The binder covers a stretch of β-strands and an adjoining loop on small ribosomal subunit protein uS17 from Desulforapulum autotrophicum. This surface mixes hydrophobic side chains, charged groups and exposed backbone.

Target sequence: MNERGRKRVLLGTVVSNKMDKSVVVEVERLVQHRVYKKYITSHKKYAAHDETQLCQIGDMVKITESRPLSKTKRFRVSEIVKKAV

Starting helical minibinder: DMSMRELLEEYVEKSAAVAKQYISASDADYQAKVVLNIAKDNPDMDVDDYGQLYFQAYVLLRKMMGDSPTVEEVMKLVKEFYKLADELDKKLNQ

A model of the two together, with the target as the first chain:
Amino acid sequence: MNERGRKRVLLGTVVSNKMDKSVVVEVERLVQHRVYKKYITSHKKYAAHDETQLCQIGDMVKITESRPLSKTKRFRVSEIVKKAV
Amino acid sequence: DMSMRELLEEYVEKSAAVAKQYISASDADYQAKVVLNIAKDNPDMDVDDYGQLYFQAYVLLRKMMGDSPTVEEVMKLVKEFYKLADELDKKLNQ
């Protein structure tokens, strides 16, 4: 588990880039199902600031937790790890 | 004793060797570079962070190849990554 106060780093896929300097990144995580004790995947979408505006849908990106930029935008794109094309 | 950086590099090398059993060597090396670069920039990461990063990188690389691995397929690899991460944590706390 992450300690309190630590900035989180996540890897995900850009699923929307329709807003100016903003992208939606879908991040997949493994979680253990409490009842069946099997691992399942959990998908969560994060709004992230894209200062460079180079992100395209399908890109693999690193997002890093930052100071809140809005009520829902608490991450920024820190690197485009792999371009879709 | 090995430094924190040396232990992290060893973990990444071992994790890449495990990944090569499941994906191409070039993809495994790329996955390892991604995780290593993130770890170098984020020295406060714990064992769970490493496990999740390897999982995320693996699944994303498979999906970009047009593949959608099942949880069962992924879990074989992820268990190895968590085992290696636990070994790293033990070394850091000794």

All structures here, and all verdicts on binding, are computed rather than measured. Each candidate is built on and compared with the current lead, the best design so far. Changes are always in the binder.

## Candidate 1

Binder Asp48 and Lys63 form salt bridges with target Arg29 and Glu28, respectively. How do D48M and K63L affect affinity?

Prediction: Affinity decreases. No reliable binding arrangement emerges, perhaps because neutral side chains cannot replace those charge pairs.

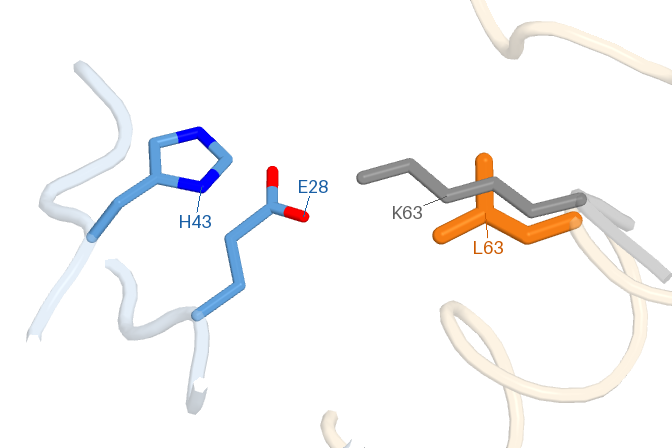
K63L overlaid on the earlier pose near target Glu28 and His43, with the old side chain gray, the new orange and the target blue. In every panel, a dashed line is a polar contact in that particular model; some don't hold up in repeat predictions, and the text doesn't count them.

## Candidate 2

Binder Asp49 pairs with target Arg6, and binder Leu61 rests against target Lys82. Would you expect D49V and L61K to loosen the hold?

Prediction: Yes, it loosens. The binder's placement becomes uncertain. Losing a salt bridge and bringing two lysines together may both contribute.

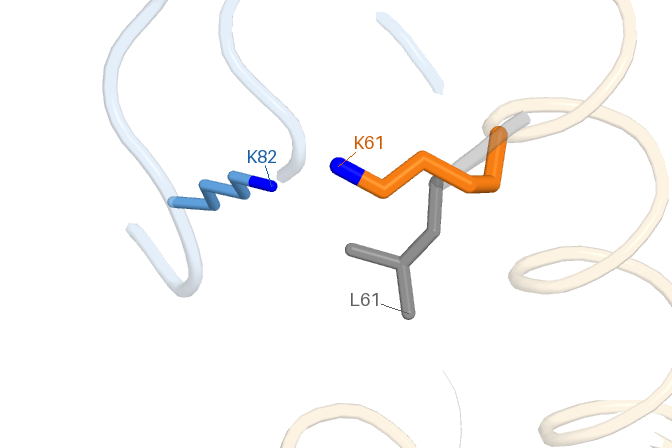
L61K beside target Lys82.

## Candidate 3

Binder Tyr30 lies against target Val81 and Lys82, hydrogen-bonding to the valine's backbone. Binder Ala57 grazes target Leu11 and Met60. With Y30N and A57Q, does the binder become less sticky?

Prediction: No, it becomes stickier, and is now the current lead. Asn30 keeps the hydrogen bond, while Gln57 makes no lasting contact. The binder shifts, losing its Asp41 salt bridge to target Lys62 but pairing its Asp27 and Arg62 with target Lys82 and Glu28. That repositioning may explain the gain.

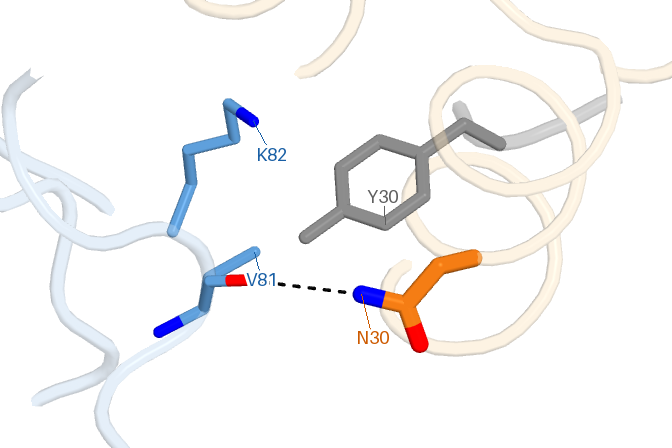
Y30N beside target Val81 and Lys82.

## Candidate 4

Binder Tyr82 lies against target Leu30 and Tyr39, while binder Thr70 has no regular partner. What do T70G and Y82W do to affinity?

Prediction: Affinity increases, and both changes are kept. Trp82 meets the same residues and Gly70 stays unengaged, so the contacts leave the gain unexplained.

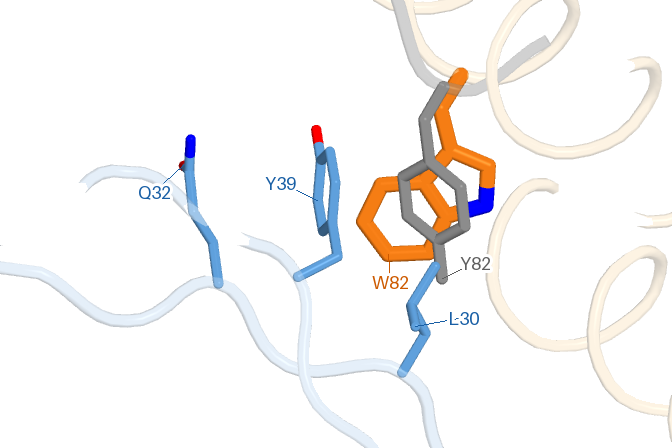
Y82W near target Leu30, Gln32 and Tyr39.

## Candidate 5

Binder Trp82 covers target Leu30 and Tyr39, while binder Ser68, in a loop, makes no consistent contact. Should S68T and W82M loosen the hold?

Prediction: No, the hold is about unchanged, and the current lead stays. Met82 only brushes that pair, suggesting that a large ring is dispensable here.

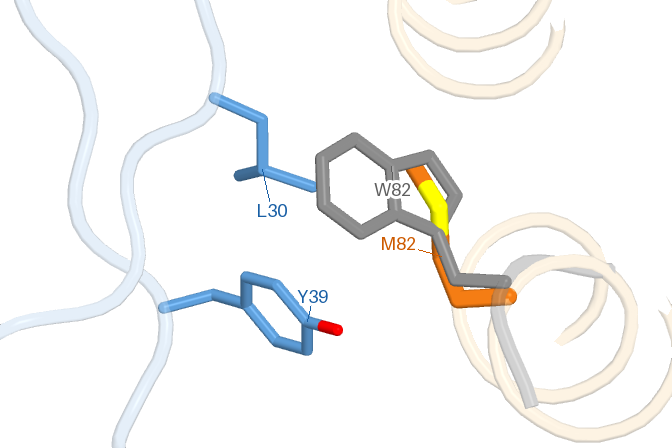
W82M beside target Leu30 and Tyr39.

## Candidate 6

Binder Asn30 bonds to the backbone of target Val81, and binder Trp82 meets target Leu30 and Tyr39. Do N30Y and W82F make the binder less sticky?

Prediction: No, it is about equally sticky, and neither change is kept. Tyr30 touches target Val81 and hydrogen-bonds to target Glu79, while Phe82 retains tryptophan's partners. Both positions seem to accept alternatives.

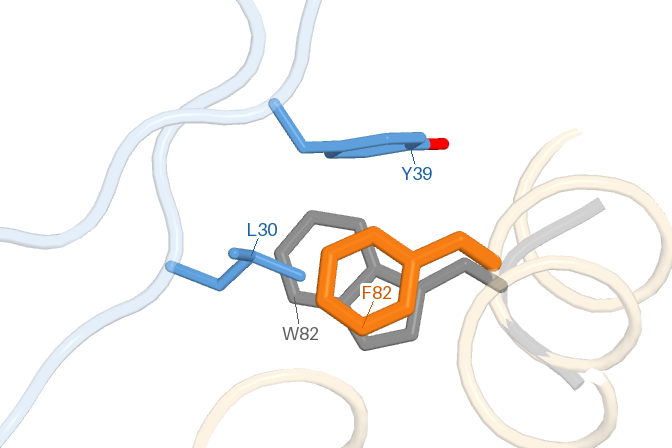
W82F beside target Leu30 and Tyr39.

## Candidate 7

Binder Met45 grazes target Arg6, and binder Lys63 now leans on target Met60. How does affinity respond to M45Q and K63H?

Prediction: Affinity decreases. Both new residues keep those contacts, but binder Leu60 and Met64 lose target Leu11 and Met60, respectively. Poorer packing there may outweigh contacts gained elsewhere.

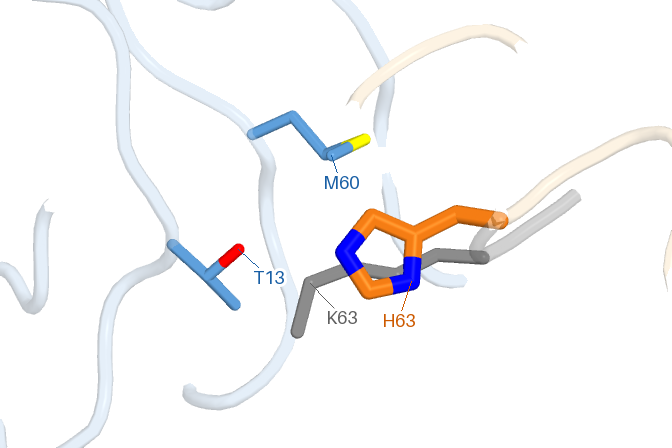
K63H near target Thr13 and Met60.

## Candidate 8

Binder Val35 and Met45 only skim target Leu11 and Arg6, respectively. Would V35G and M45W loosen the hold?

Prediction: Yes, it loosens greatly, leaving no dependable model of the complex. Glycine may destabilize the binder's second helix, or tryptophan may crowd the loop.

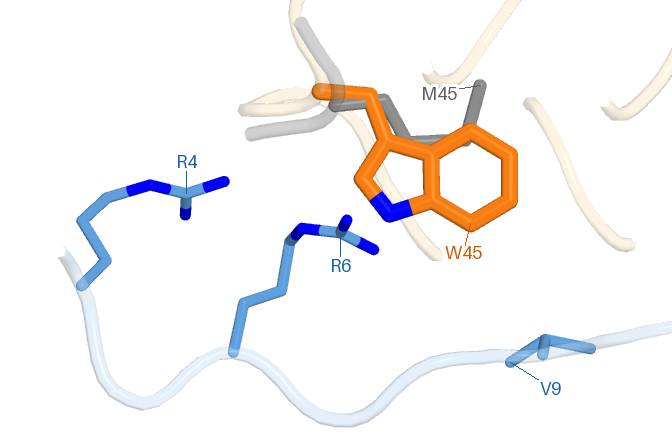
M45W overlaid on the earlier pose near target Arg4, Arg6 and Val9.

## Candidate 9

Binder Val35 brushes target Leu11, and binder Lys63 rests on target Met60. Is the binder less sticky with V35A and K63A?

Prediction: Yes, far less sticky, and its position is unresolved. Alanine suits helices, so lost side-chain packing seems a likelier cause than a broken helix.

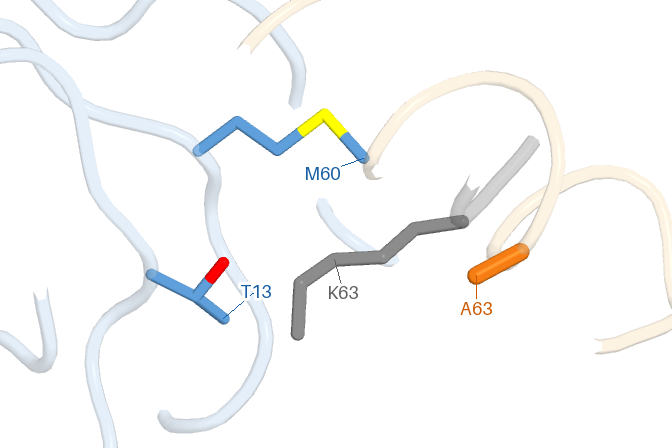
K63A overlaid on the earlier pose near target Thr13 and Met60.

## Candidate 10

Binder Gln56 touches target Leu11 and hydrogen-bonds to its backbone, while binder Lys63 meets target Met60. What happens to affinity with Q56D and K63H?

Prediction: Affinity decreases sharply. Both residues still touch their partners, but binder positions 56 and 30 lose their bonds to target backbone. K63H did less harm alongside M45Q, which casts suspicion on aspartate, shorter than glutamine and lacking its hydrogen-bond donor.

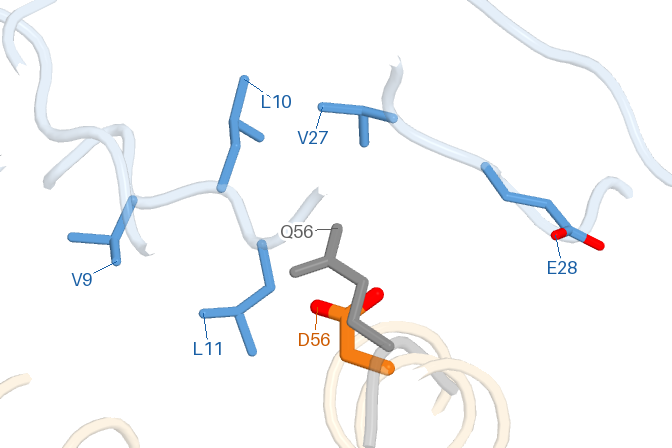
Q56D near target Leu10, Leu11 and Glu28.

## Candidate 11

Binder Gln52 touches target Arg29 and bonds to the backbone of target Leu30. Binder Phe55 spans both residues and target Glu28. Would you expect Q52W and F55S to loosen the hold?

Prediction: Yes, it loosens greatly. Trp52 meets target Leu10 and Arg29 without the backbone bond, and Ser55 reaches only target Leu30. Either loss could be responsible.

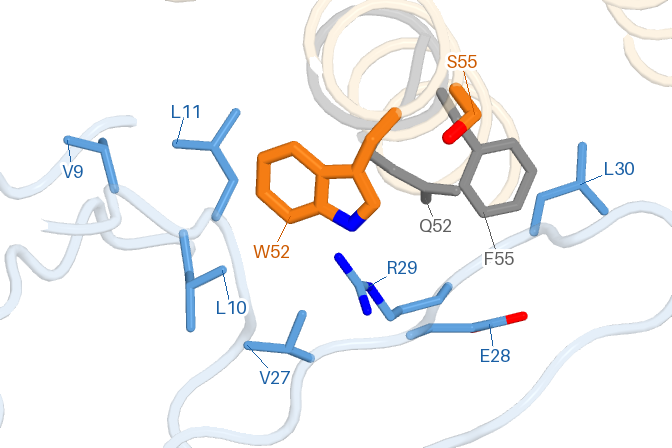
Q52W and F55S near target Leu10, Glu28, Arg29 and Leu30.

## Candidate 12

Binder Leu60 sits against target Leu11 and Met60, and binder Arg62 pairs with target Glu28. Do L60S and R62K leave the binder less sticky?

Prediction: Yes, far less sticky, with no clear docking position. Lysine preserves the charge, so putting polar serine on a hydrophobic patch is the likelier cause.

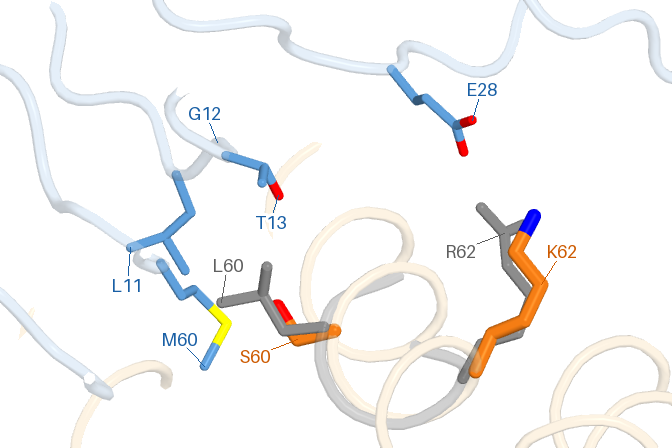
L60S and R62K near target Leu11, Glu28 and Met60.

## Candidate 13

Binder Gln31 just reaches target Val81, and binder Lys63 contacts target Met60. How do Q31L and K63Q affect affinity?

Prediction: Affinity decreases steeply, and the binder cannot be placed reliably. Every candidate replacing Lys63 has lost ground, hinting that its long, charged chain matters, though it was never changed alone.

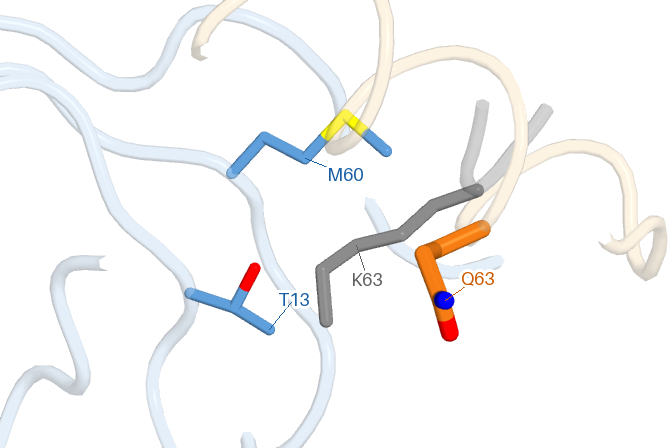
K63Q overlaid on the earlier pose near target Thr13 and Met60.

## Candidate 14

Binder Gln31 grazes target Val81, while binder Lys79 has no stable contact. Should Q31L and K79I loosen the hold?

Prediction: No, they tighten it, and this becomes the current lead. Leu31 lightly touches target Leu11 and Val81, and Ile79 settles against target Tyr39, plausibly extending the hydrophobic interface. Q31L is evidently tolerated here, which points toward K63Q in the previous loss.

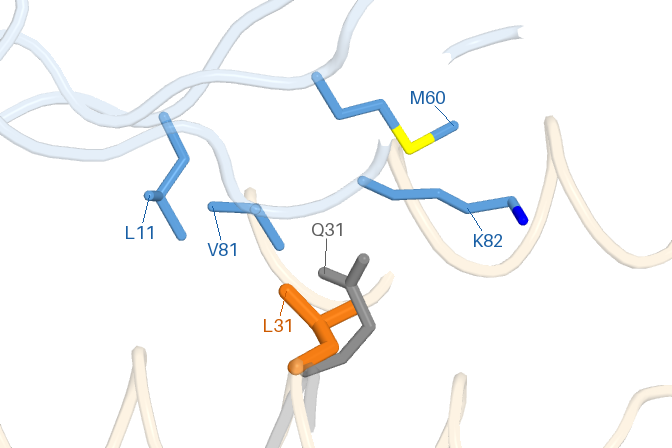
Q31L near target Leu11 and Val81.

## Candidate 15

Neither binder Ser24, in a loop, nor binder Gly51, in the third helix, consistently meets the target. With S24P and G51K, does the binder become less sticky?

Prediction: No, it becomes stickier, and both changes carry forward. Neither new residue engages the target, though binder Met75 regains a contact with target Leu30 lost in the previous step. Proline may stiffen the loop, and replacing glycine may steady the helix.

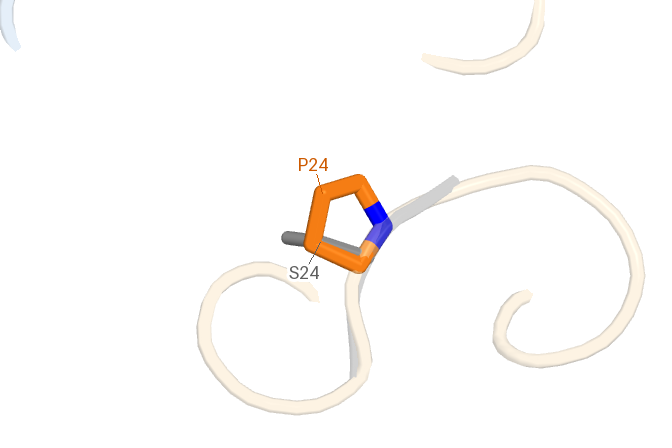
S24P, with no target residue near enough to draw.

## Candidate 16

Binder Asp27 forms a salt bridge with target Lys82, and binder Met64 lies against target Met60 and Lys82. What do D27L and M64R do to affinity?

Prediction: Affinity decreases sharply. The binder shifts, Leu27 disengages, and Arg64 sits near target Lys82. Trading attraction for repulsion probably explains the loss.

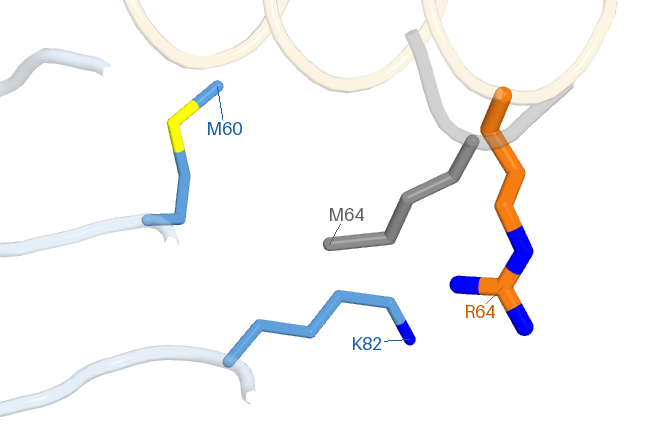
M64R beside target Met60 and Lys82.

## Candidate 17

Binder Phe55 covers target Glu28, Arg29 and Leu30, while binder Leu60 meets target Gly12 and Met60. Would F55G and L60I loosen the hold?

Prediction: Yes, it loosens greatly. Gly55 has no lasting contact, and Ile60 retains only target Met60. Both candidates lacking Phe55 fare badly, suggesting that its ring matters, although neither isolates it.

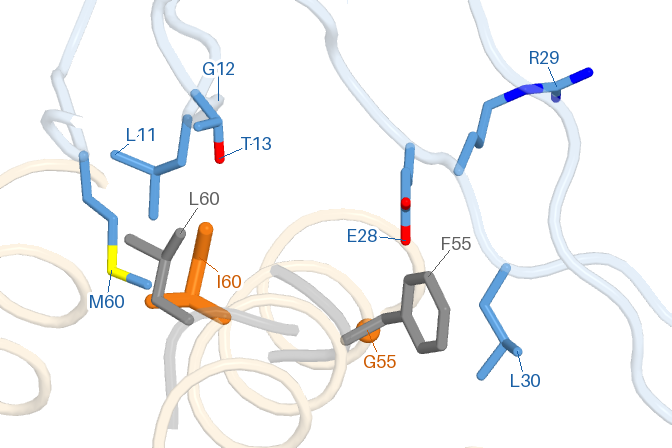
F55G and L60I near target Gly12, Glu28, Arg29, Leu30 and Met60.

## What the predictions favor

Candidate 15 is the best overall and is predicted to bind far better than the starting design. It carries S24P, Y30N, Q31L, G51K, A57Q, T70G, K79I and Y82W.

Final sequence: DMSMRELLEEYVEKSAAVAKQYIPASDADNLAKVVLNIAKDNPDMDVDDYKQLYFQQYVLLRKMMGDSPGVEEVMKLVIEFWKLADELDKKLNQ

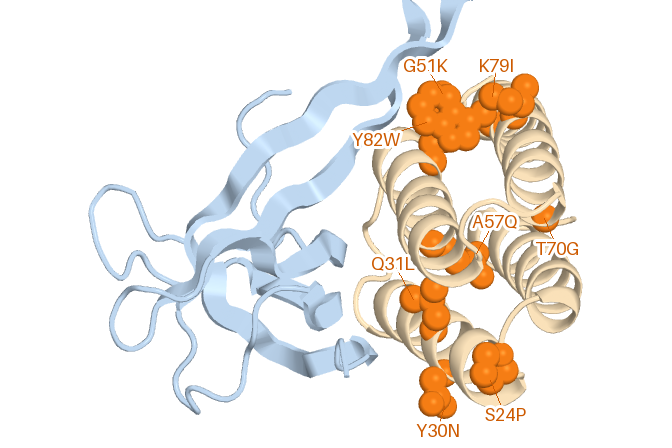
The final complex, with the target pale blue, the binder pale orange and changed side chains as orange spheres.

Because the changes came in pairs, individual roles are inferred. The binder's third helix carries most of the modelled interface. There the predictions favor Gln52 and Gln56 for bonding to target backbone, aromatic Phe55 across target Glu28 to Leu30, and Leu60, Lys63 and Met64 around target Met60.

Around this center, they favor complementary charges: binder Asp27 facing target Lys82, binder Asp46 and Asp49 facing target Arg6, and binder Arg62 facing target Glu28. Hydrophobic side chains at binder positions 75, 79 and 82 suit the patch of target Leu30 and Tyr39, with some latitude at 82.

The predictions argue against shrinking binder Val35 or Phe55, replacing its Leu60 or Lys63, giving up the glutamines' backbone bonds, or placing positive charge beside target Lys82.